Side-chain changes in an antibody against a 2'-5' RNA ligase superfamily protein

The target is a 2'-5' RNA ligase superfamily protein from Halobacteria, or possibly one domain of it: MYSVNVPVPGRVRTLANGLYPDLVSFEHVREEHSCLLKRLGEADHVAQLQHRAHRALEGTPAVEARITGIEYFAEPPLGSAPVVYFAVESPGLESIHANLAETFDPVDDLEGDDYVPHVTLARGGDLETAKRLAGREIEPIRWTVSELEFWDGTEKLSVSRVTLE

The starting binder is an antibody Fv: VH: EVQLVESGGGLVQPGRSLRLSCTASGFDVSKYFMDWVRQAPGKGLEWVAEIRTISGEIHTEYAESVKGRFTISRDDSKSIVYLQMNSLRTEDTALYYCTRLLTNKYAPNQKYGMDVWGKGTTVTVSS VL: DIQMTQSPSSVSASVGDRVTITCRASQSVNSYFNWYQQKPGKAPKLLIYKYYKLHSGVPSRFSGSGSGTDFTLTISSLQPEDFASYFCQQTRLHPLTFGGGTKVEME

Folding the sequences together gives this model.
């Protein structure tokens, strides 16, 4: 499974790592953090999929993104529940997602109008713990997204990067 | 077509009761937050009550000014939301709107906006 | 409770004018902030949700911006049908509070 991801700045990773004592009771706590932008699916020929993604992103300007708080999905469509995450607010990322969805079919229930940009912190655990975390105030973090990452979800590695502008 | 129609308003004396009904059509009322919002004559909007099913359980919330006196409920088979208003006071005089509140599909605590409103039903509490 | 302070309380404007309405929350509402339009004798109508997203059927002359506690509704070129009252609302925390409203009226 391949995707286009948004790398997050070190400040976001630092904030996420600082939450570990509060996340430790969850079944899965993320150690690496990113924001998924678009699922690309499987490929017989990775280079062709990568080329299609690069063409779809040609001329795409850099956009602003920000972390606004901790939120959760109580009933995610896939995997263990709940999912605790940093909410990402970015009209620009939502526009890039919509444009990519014209080239790559949107995944039902996850993409298109259902797309919610976020940075997963942990999943699988107590719903009341997720609610308490979501009630916390965090200092907003804002950054310019100037680069995207073509991600191999099976091998868990970055295949390439795409510079925006 | 998505629609909300309120009924049950009227003129009542303080201390009496009324029950408002909100008939929903064109959508499944059990899958949305449903809210009552009121507007006193010449005044702004005031949120009153909310009902929602979350993980199979019914949750309700009330404005402090009506807590203990008003009860929101619904009948899913009839697609009706009710507001039972007991011990009415003159300050409850208002136009009462039924509203549908959009939420995130996967995180019902993430409330967007009230995308459907009825035309309202008038409650007048006067001696 | 989160207090929503809306200003101005009224504005006189002409067709074609740029109109700006502001709303300030007493604490962060994250992105759970909405704008409504209400014409006399009618129910409110959702214009913008998540502070910047246009609701279906809302003309592109309406736009929303802001962050956290400070939000702005802009009408880029006022049309005759835009004379109305406008309300902000937060939906982060109960009670779901509204601003006091801004009446946009013909000069």

The site is largely acidic. The heavy chain's CDR-H3 lies along the target from Glu71 to Pro77 and reaches a loop bearing Asp109 and Asp114, while the light chain faces target Glu71, Glu89, Glu94 and Glu137. Binder residues are marked heavy or light, and numbering is sequential along each chain. All structures and binding effects here are computed, not measured. Each design is compared with the template, the best design so far, which at first is the starting binder.

1. What's the verdict on light N30I? Unfavourable, with weaker predicted binding. Light Asn30 only grazes target Thr68 and Glu71, and the variant has no reliable pose to compare with it. One possibility is that a nonpolar side chain is a poor neighbour for the charge on Glu71.

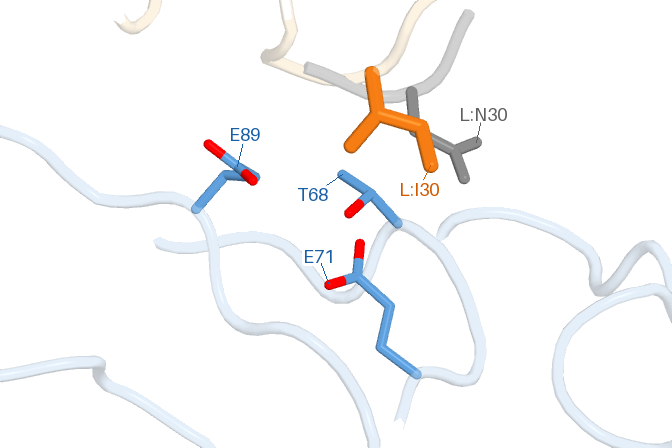
Light N30I is shown near target Thr68, Glu71 and Glu89, with the old side chain gray, the new one orange and target residues blue. Only one of the repeated predictions is pictured each time, with dashes for its possible hydrogen bonds; the text counts only contacts that most of the models share.

2. Does the design with heavy Y106S and heavy N109Y still hold onto the target as well as before? No, it is predicted to hold on less well. In the template, heavy Tyr106 rests against target Phe73, Pro77 and Asp109, and heavy Asn109 against target Tyr72. Serine would offer much less packing surface, but the variant cannot be placed with confidence, and neither change can be blamed alone.

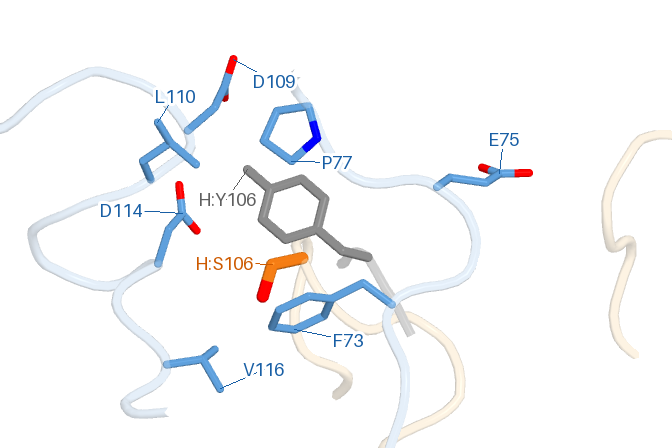
Heavy Y106S is shown near target Phe73, Pro77 and Asp109, with the variant laid onto the earlier design's pose.

3. Will light K53Y let the binder engage the target more strongly? No, less strongly, by the prediction. Light Lys53 in CDR-L2 forms a salt bridge with Glu94 on a target helix. The new pose is uncertain, but tyrosine has no positive charge to offer, which plausibly explains the loss.

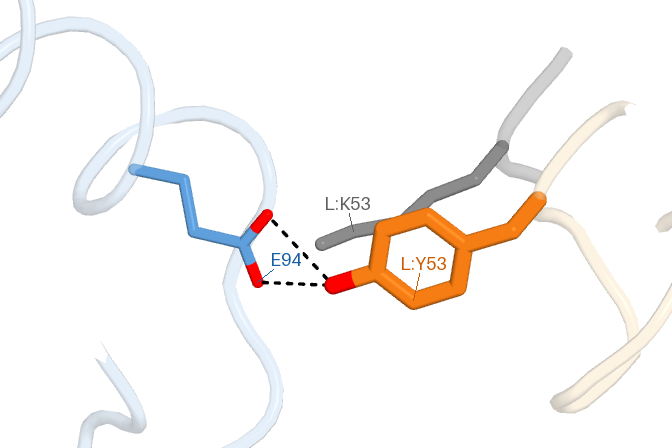
Light K53Y is shown beside target Glu94.

4. Does heavy Y106Q undermine what the template already does well? No, it builds on it, with better predicted binding. Heavy Tyr106 pairs its backbone with target Ala74 and Glu75. Glutamine keeps the contact with target Phe73, but pairs its backbone with Asp109, packs against Leu110 and Val116, and hydrogen-bonds to the backbones of Leu110 and Asp114. A slim, flexible amide seems to suit this loop better than the ring does. This design becomes the template.

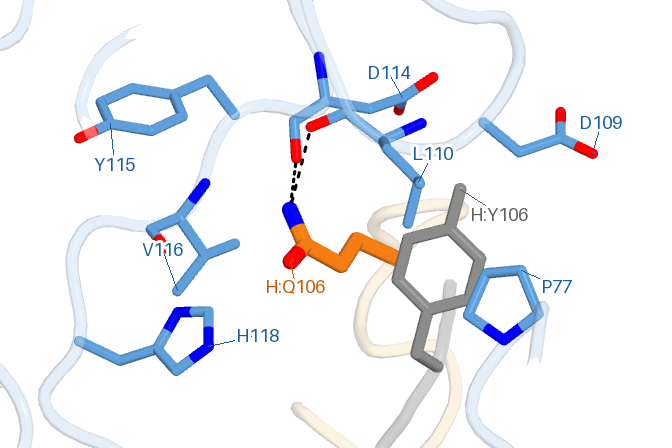
Heavy Y106Q is shown near target Asp109, Leu110, Asp114 and Val116, with the old binder laid onto the new pose.

5. Is it true that heavy A107W with light Y52N would leave binding unaffected? No, predicted binding drops sharply. Heavy Ala107 sits against target Phe73, while light Tyr52 covers target Pro91 and hydrogen-bonds to Glu94. Tryptophan may be too bulky for the first site, or asparagine too small for the second, but two changes and no dependable pose leave the cause open.

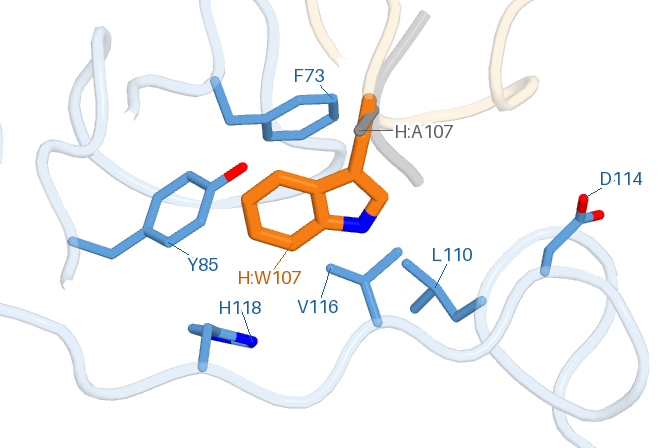
Heavy A107W is shown among target Phe73, Tyr85, Leu110 and Val116.

6. What's the verdict on heavy N104D? Very unfavourable, with far weaker computed binding. Heavy Asn104 in CDR-H3 lies against target Asp114 and hydrogen-bonds to its backbone. Aspartate has nearly the same shape, but it lacks the amide's hydrogen-bond donor and brings a negative charge to an acidic loop. Repulsion is a reasonable inference, though there is no trustworthy pose to confirm it.

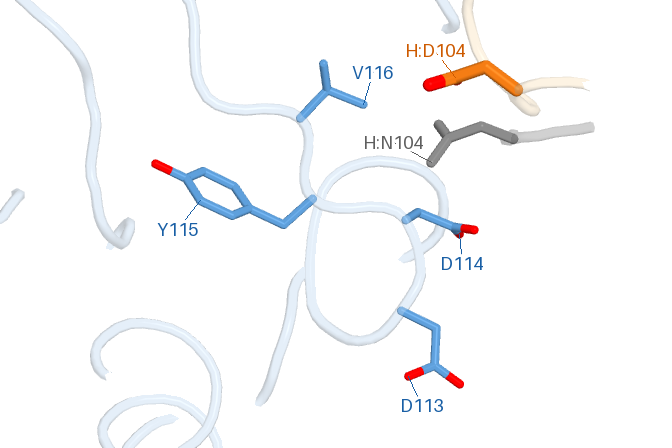
Heavy N104D is shown beside target Asp113, Asp114, Tyr115 and Val116.

7. Does the heavy N109Y variant still hold onto the target as well as before? No, its modelled hold is weaker. Heavy Asn109 hydrogen-bonds to the backbones of target Tyr72 and Ala74. Tyrosine touches both residues but makes neither bond, suggesting that packing cannot replace an amide along this exposed backbone.

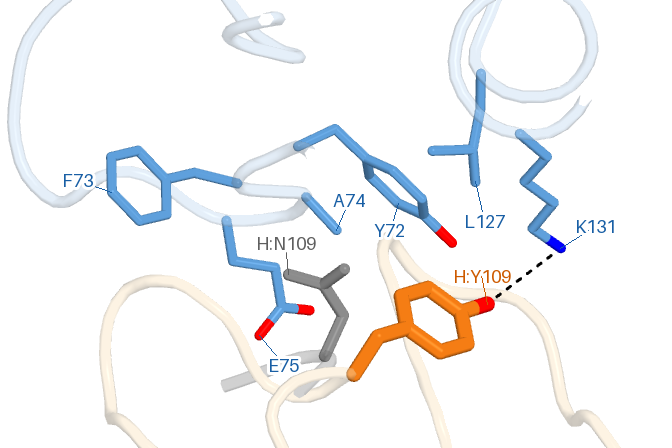
Heavy N109Y is shown near target Tyr72, Phe73 and Ala74.

8. Will heavy S55D let the binder engage the target more strongly? No, it is expected to engage about as strongly. Heavy residue 55, in CDR-H2, makes a backbone hydrogen bond to target Glu75 both before and after, which may be why the side chain matters little. The template keeps serine.

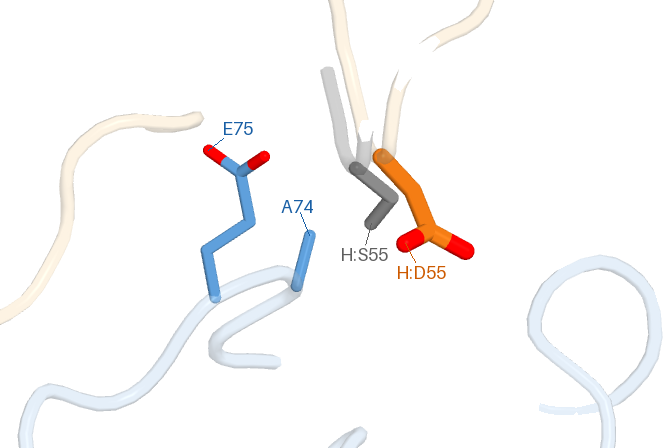
Heavy S55D is shown beside target Ala74 and Glu75.

9. Does light N30R undermine what the template does well? No, it builds on it, with a large predicted gain. Where light Asn30 in CDR-L1 hardly reaches the surface, arginine lies over target Gly69, forms a salt bridge with Glu71 and hydrogen-bonds to the backbones of Ile70, Ala134 and Arg136. Its length, charge and several donors probably work together. Elsewhere, light Arg92 gains a salt bridge with target Glu137, and light Tyr51 loses its packing against target Glu89. This design becomes the template.

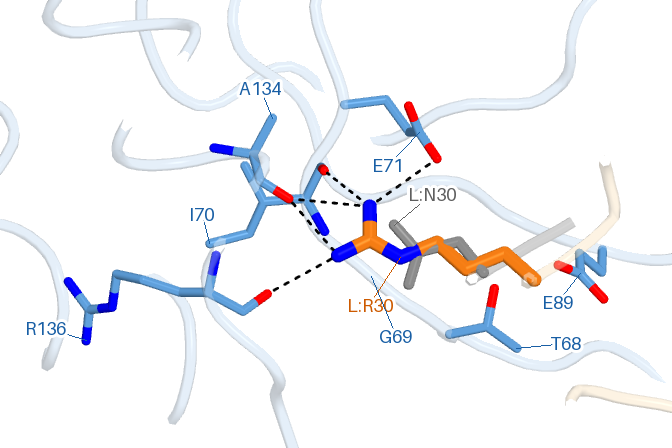
Light N30R is shown among target Gly69, Ile70, Glu71, Ala134 and Arg136.

10. Is it true that heavy A107L with light R30F would leave binding unaffected? No, computed binding falls steeply. Light Phe30 merely leans on target Thr68, giving up all of arginine's polar bonds. Heavy Leu107 reaches beyond target Phe73 to Tyr85 and Val116, but neighbouring heavy Gln106 loses its packing against Phe73 and Val116. The lost arginine is a likely cause, though the rearranged CDR-H3 may contribute.

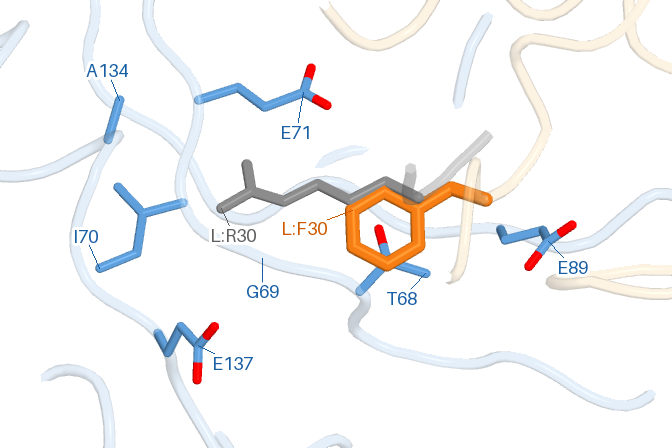
Light R30F is shown near target Thr68, Gly69 and Glu71.

11. What's the verdict on light R92F? Neutral, with predicted binding about the same. Light Arg92 in CDR-L3 pairs with target Glu137, whereas phenylalanine finds no lasting contact. Light Arg30 also loses its bond to the backbone of target Arg136. Both interactions appear dispensable here, and the template stays as it is.

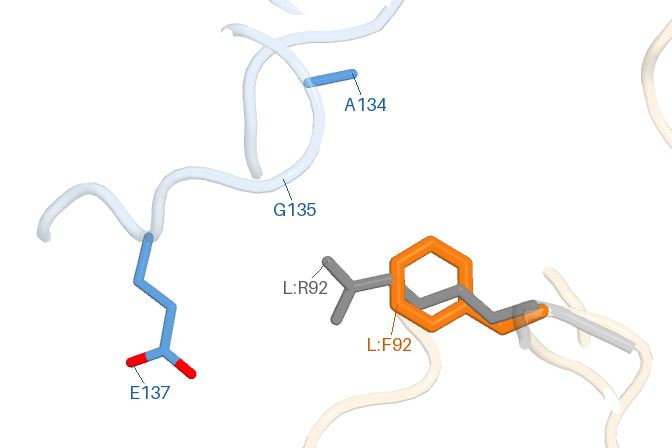
Light R92F is shown near target Ala134, Gly135 and Glu137.

12. Does the design with heavy Q106R and light S28N still hold on as well as before? Yes, about as well, in the prediction. Heavy Arg106 keeps glutamine's contacts with target Phe73 and Asp114 and still packs against Leu110, but its backbone pairs with Ala74 and Glu75 instead of Asp109. Light Asn28 hydrogen-bonds to target Glu137, which serine only brushes. Heavy Lys105 gains salt bridges with target Asp109 and Asp114, while heavy Asn104 and Ser55 lose their contacts. Gains and losses may cancel, and neither change is kept.

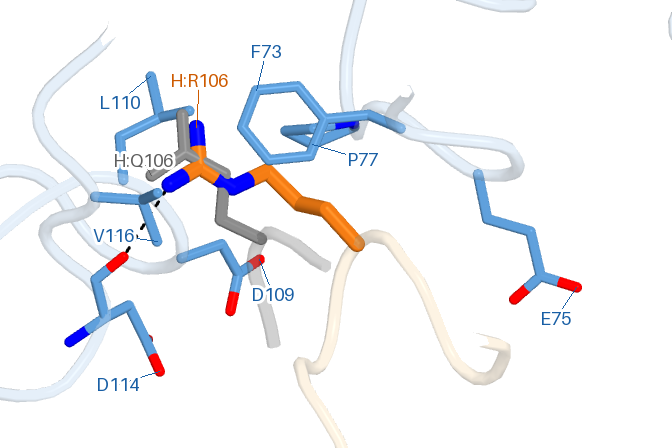
Heavy Q106R is shown among target Phe73, Glu75, Pro77, Leu110 and Asp114.

13. Will light R30T let the binder engage the target more strongly? No, it is predicted to engage far less strongly. Threonine only skims target Thr68 and Glu89, so the salt bridge to Glu71 and the backbone bonds disappear, as does the bridge from light Arg92. This single change suggests that a short polar side chain cannot stand in for arginine's reach and charge.

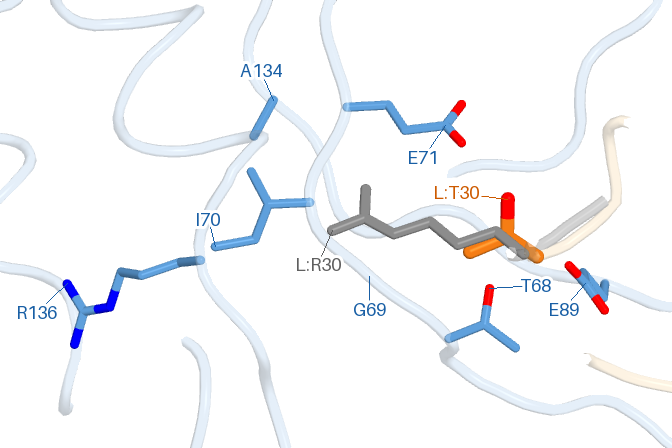
Light R30T is shown near target Thr68, Glu71 and Glu89.

14. Does light K50R undermine what the template does well? No, its modelled binding keeps pace. Light Lys50 forms a salt bridge with target Glu94, while arginine, despite the same charge, settles on no partner. Heavy Lys105 gains a bridge to target Asp109, which may compensate, or the lost bridge may be worth little. The template keeps lysine.

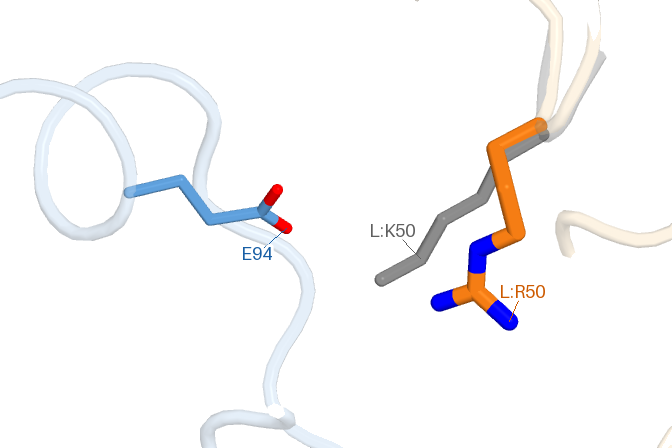
Light K50R is shown beside target Glu94.

15. Is it true that heavy K111F with light R30N would leave binding unaffected? No, binding is expected to drop a long way. Heavy residue 111 has no stable target contact as lysine or phenylalanine. Light Asn30 forfeits arginine's bonds and again only grazes target Thr68 and Glu71. This reverses design 9 and could explain the drop by itself, leaving the effect of heavy K111F unknown.

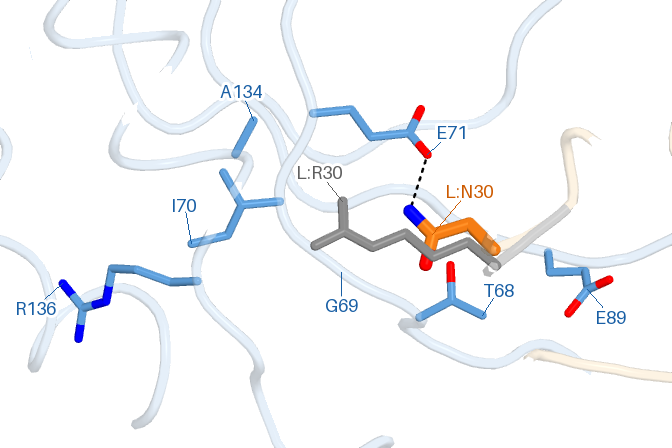
Light R30N is shown near target Thr68, Glu71, Ala134 and Arg136.

16. What's the verdict on light Y51L? Neutral, with computed binding essentially unchanged. In this template light Tyr51 makes only glancing contact with target Arg66, Glu89 and Pro91, and leucine does much the same with the first two, so there is probably little to lose. Elsewhere, heavy Lys105 gains a salt bridge and light Lys50 loses one. The change is not kept.

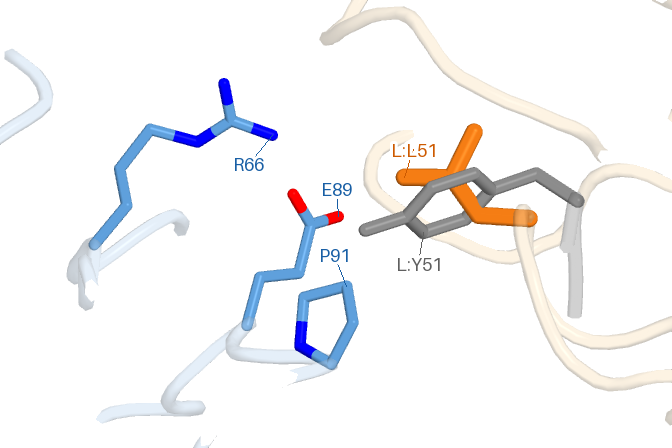
Light Y51L is shown near target Arg66, Glu89 and Pro91.

17. Does the design with light S31A and light Y52F still hold onto the target as well as before? Yes, and it is predicted to hold even better. Each change removes a hydroxyl. Light Ala31 packs against target Glu89 in place of a backbone hydrogen bond, and light Phe52 stays on target Pro91 while trading a hydrogen bond to Glu94 for packing. Heavy Lys105 gains a salt bridge with target Asp109, and heavy Gln106 loses contact with target Val116. The hydroxyls may not repay the cost of shedding water, but the two effects cannot be separated. Both changes are kept.

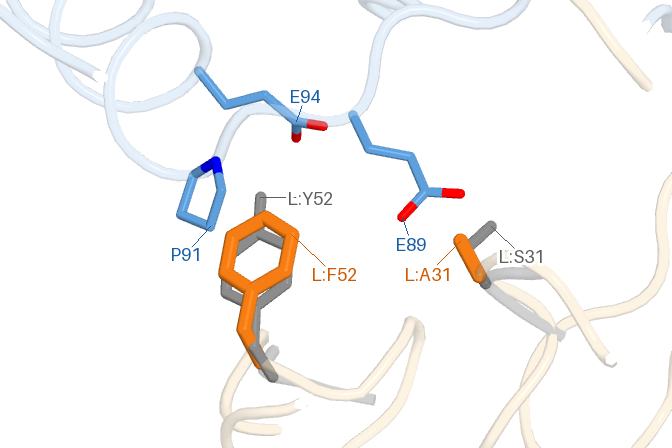
Light Y52F and light S31A are shown near target Glu89, Pro91 and Glu94.

Design 17 is the best overall, carrying heavy Y106Q and light N30R, S31A and Y52F. Its interface is modelled with confidence, and its predicted binding is far better than the starting binder's.

Its sequence is: VH: EVQLVESGGGLVQPGRSLRLSCTASGFDVSKYFMDWVRQAPGKGLEWVAEIRTISGEIHTEYAESVKGRFTISRDDSKSIVYLQMNSLRTEDTALYYCTRLLTNKQAPNQKYGMDVWGKGTTVTVSS VL: DIQMTQSPSSVSASVGDRVTITCRASQSVRAYFNWYQQKPGKAPKLLIYKYFKLHSGVPSRFSGSGSGTDFTLTISSLQPEDFASYFCQQTRLHPLTFGGGTKVEME

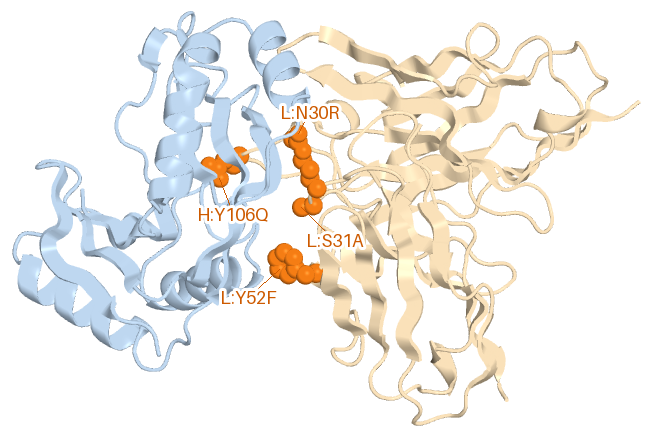
The whole final complex is shown with the target pale blue, the binder pale orange and the side chains that differ from the start as orange spheres.

Against this target, the predictions favour hydrogen-bond donors that reach exposed backbone, together with well-placed positive charge. The clearest preference is for arginine at light 30, linking target Glu71 with the backbones of Ile70 and Ala134. In CDR-H3 they favour amides: heavy Asn104 and Gln106 at the target's Asp109 to Asp114 loop, and heavy Asn109 along target Tyr72 and Ala74. Arginine at heavy 106 is tolerated, at least alongside light S28N. They also favour light Lys53 opposite target Glu94, and light Ala31 and Phe52, taken together, against target Glu89 and Pro91. Heavy Gln110 and light Tyr32 hydrogen-bond to the target in both the starting and final designs, but their importance is untested.

Not every salt bridge appears essential, since light 50 and 92 each accept a substitution with little predicted effect, as do light 51 and heavy 55. The predictions argue against short or nonpolar side chains at light 30, an acid at heavy 104, and tyrosine at heavy 109 or light 53. Alanine is the cautious choice at heavy 107, although the larger residues that fare poorly there are tried only alongside other changes.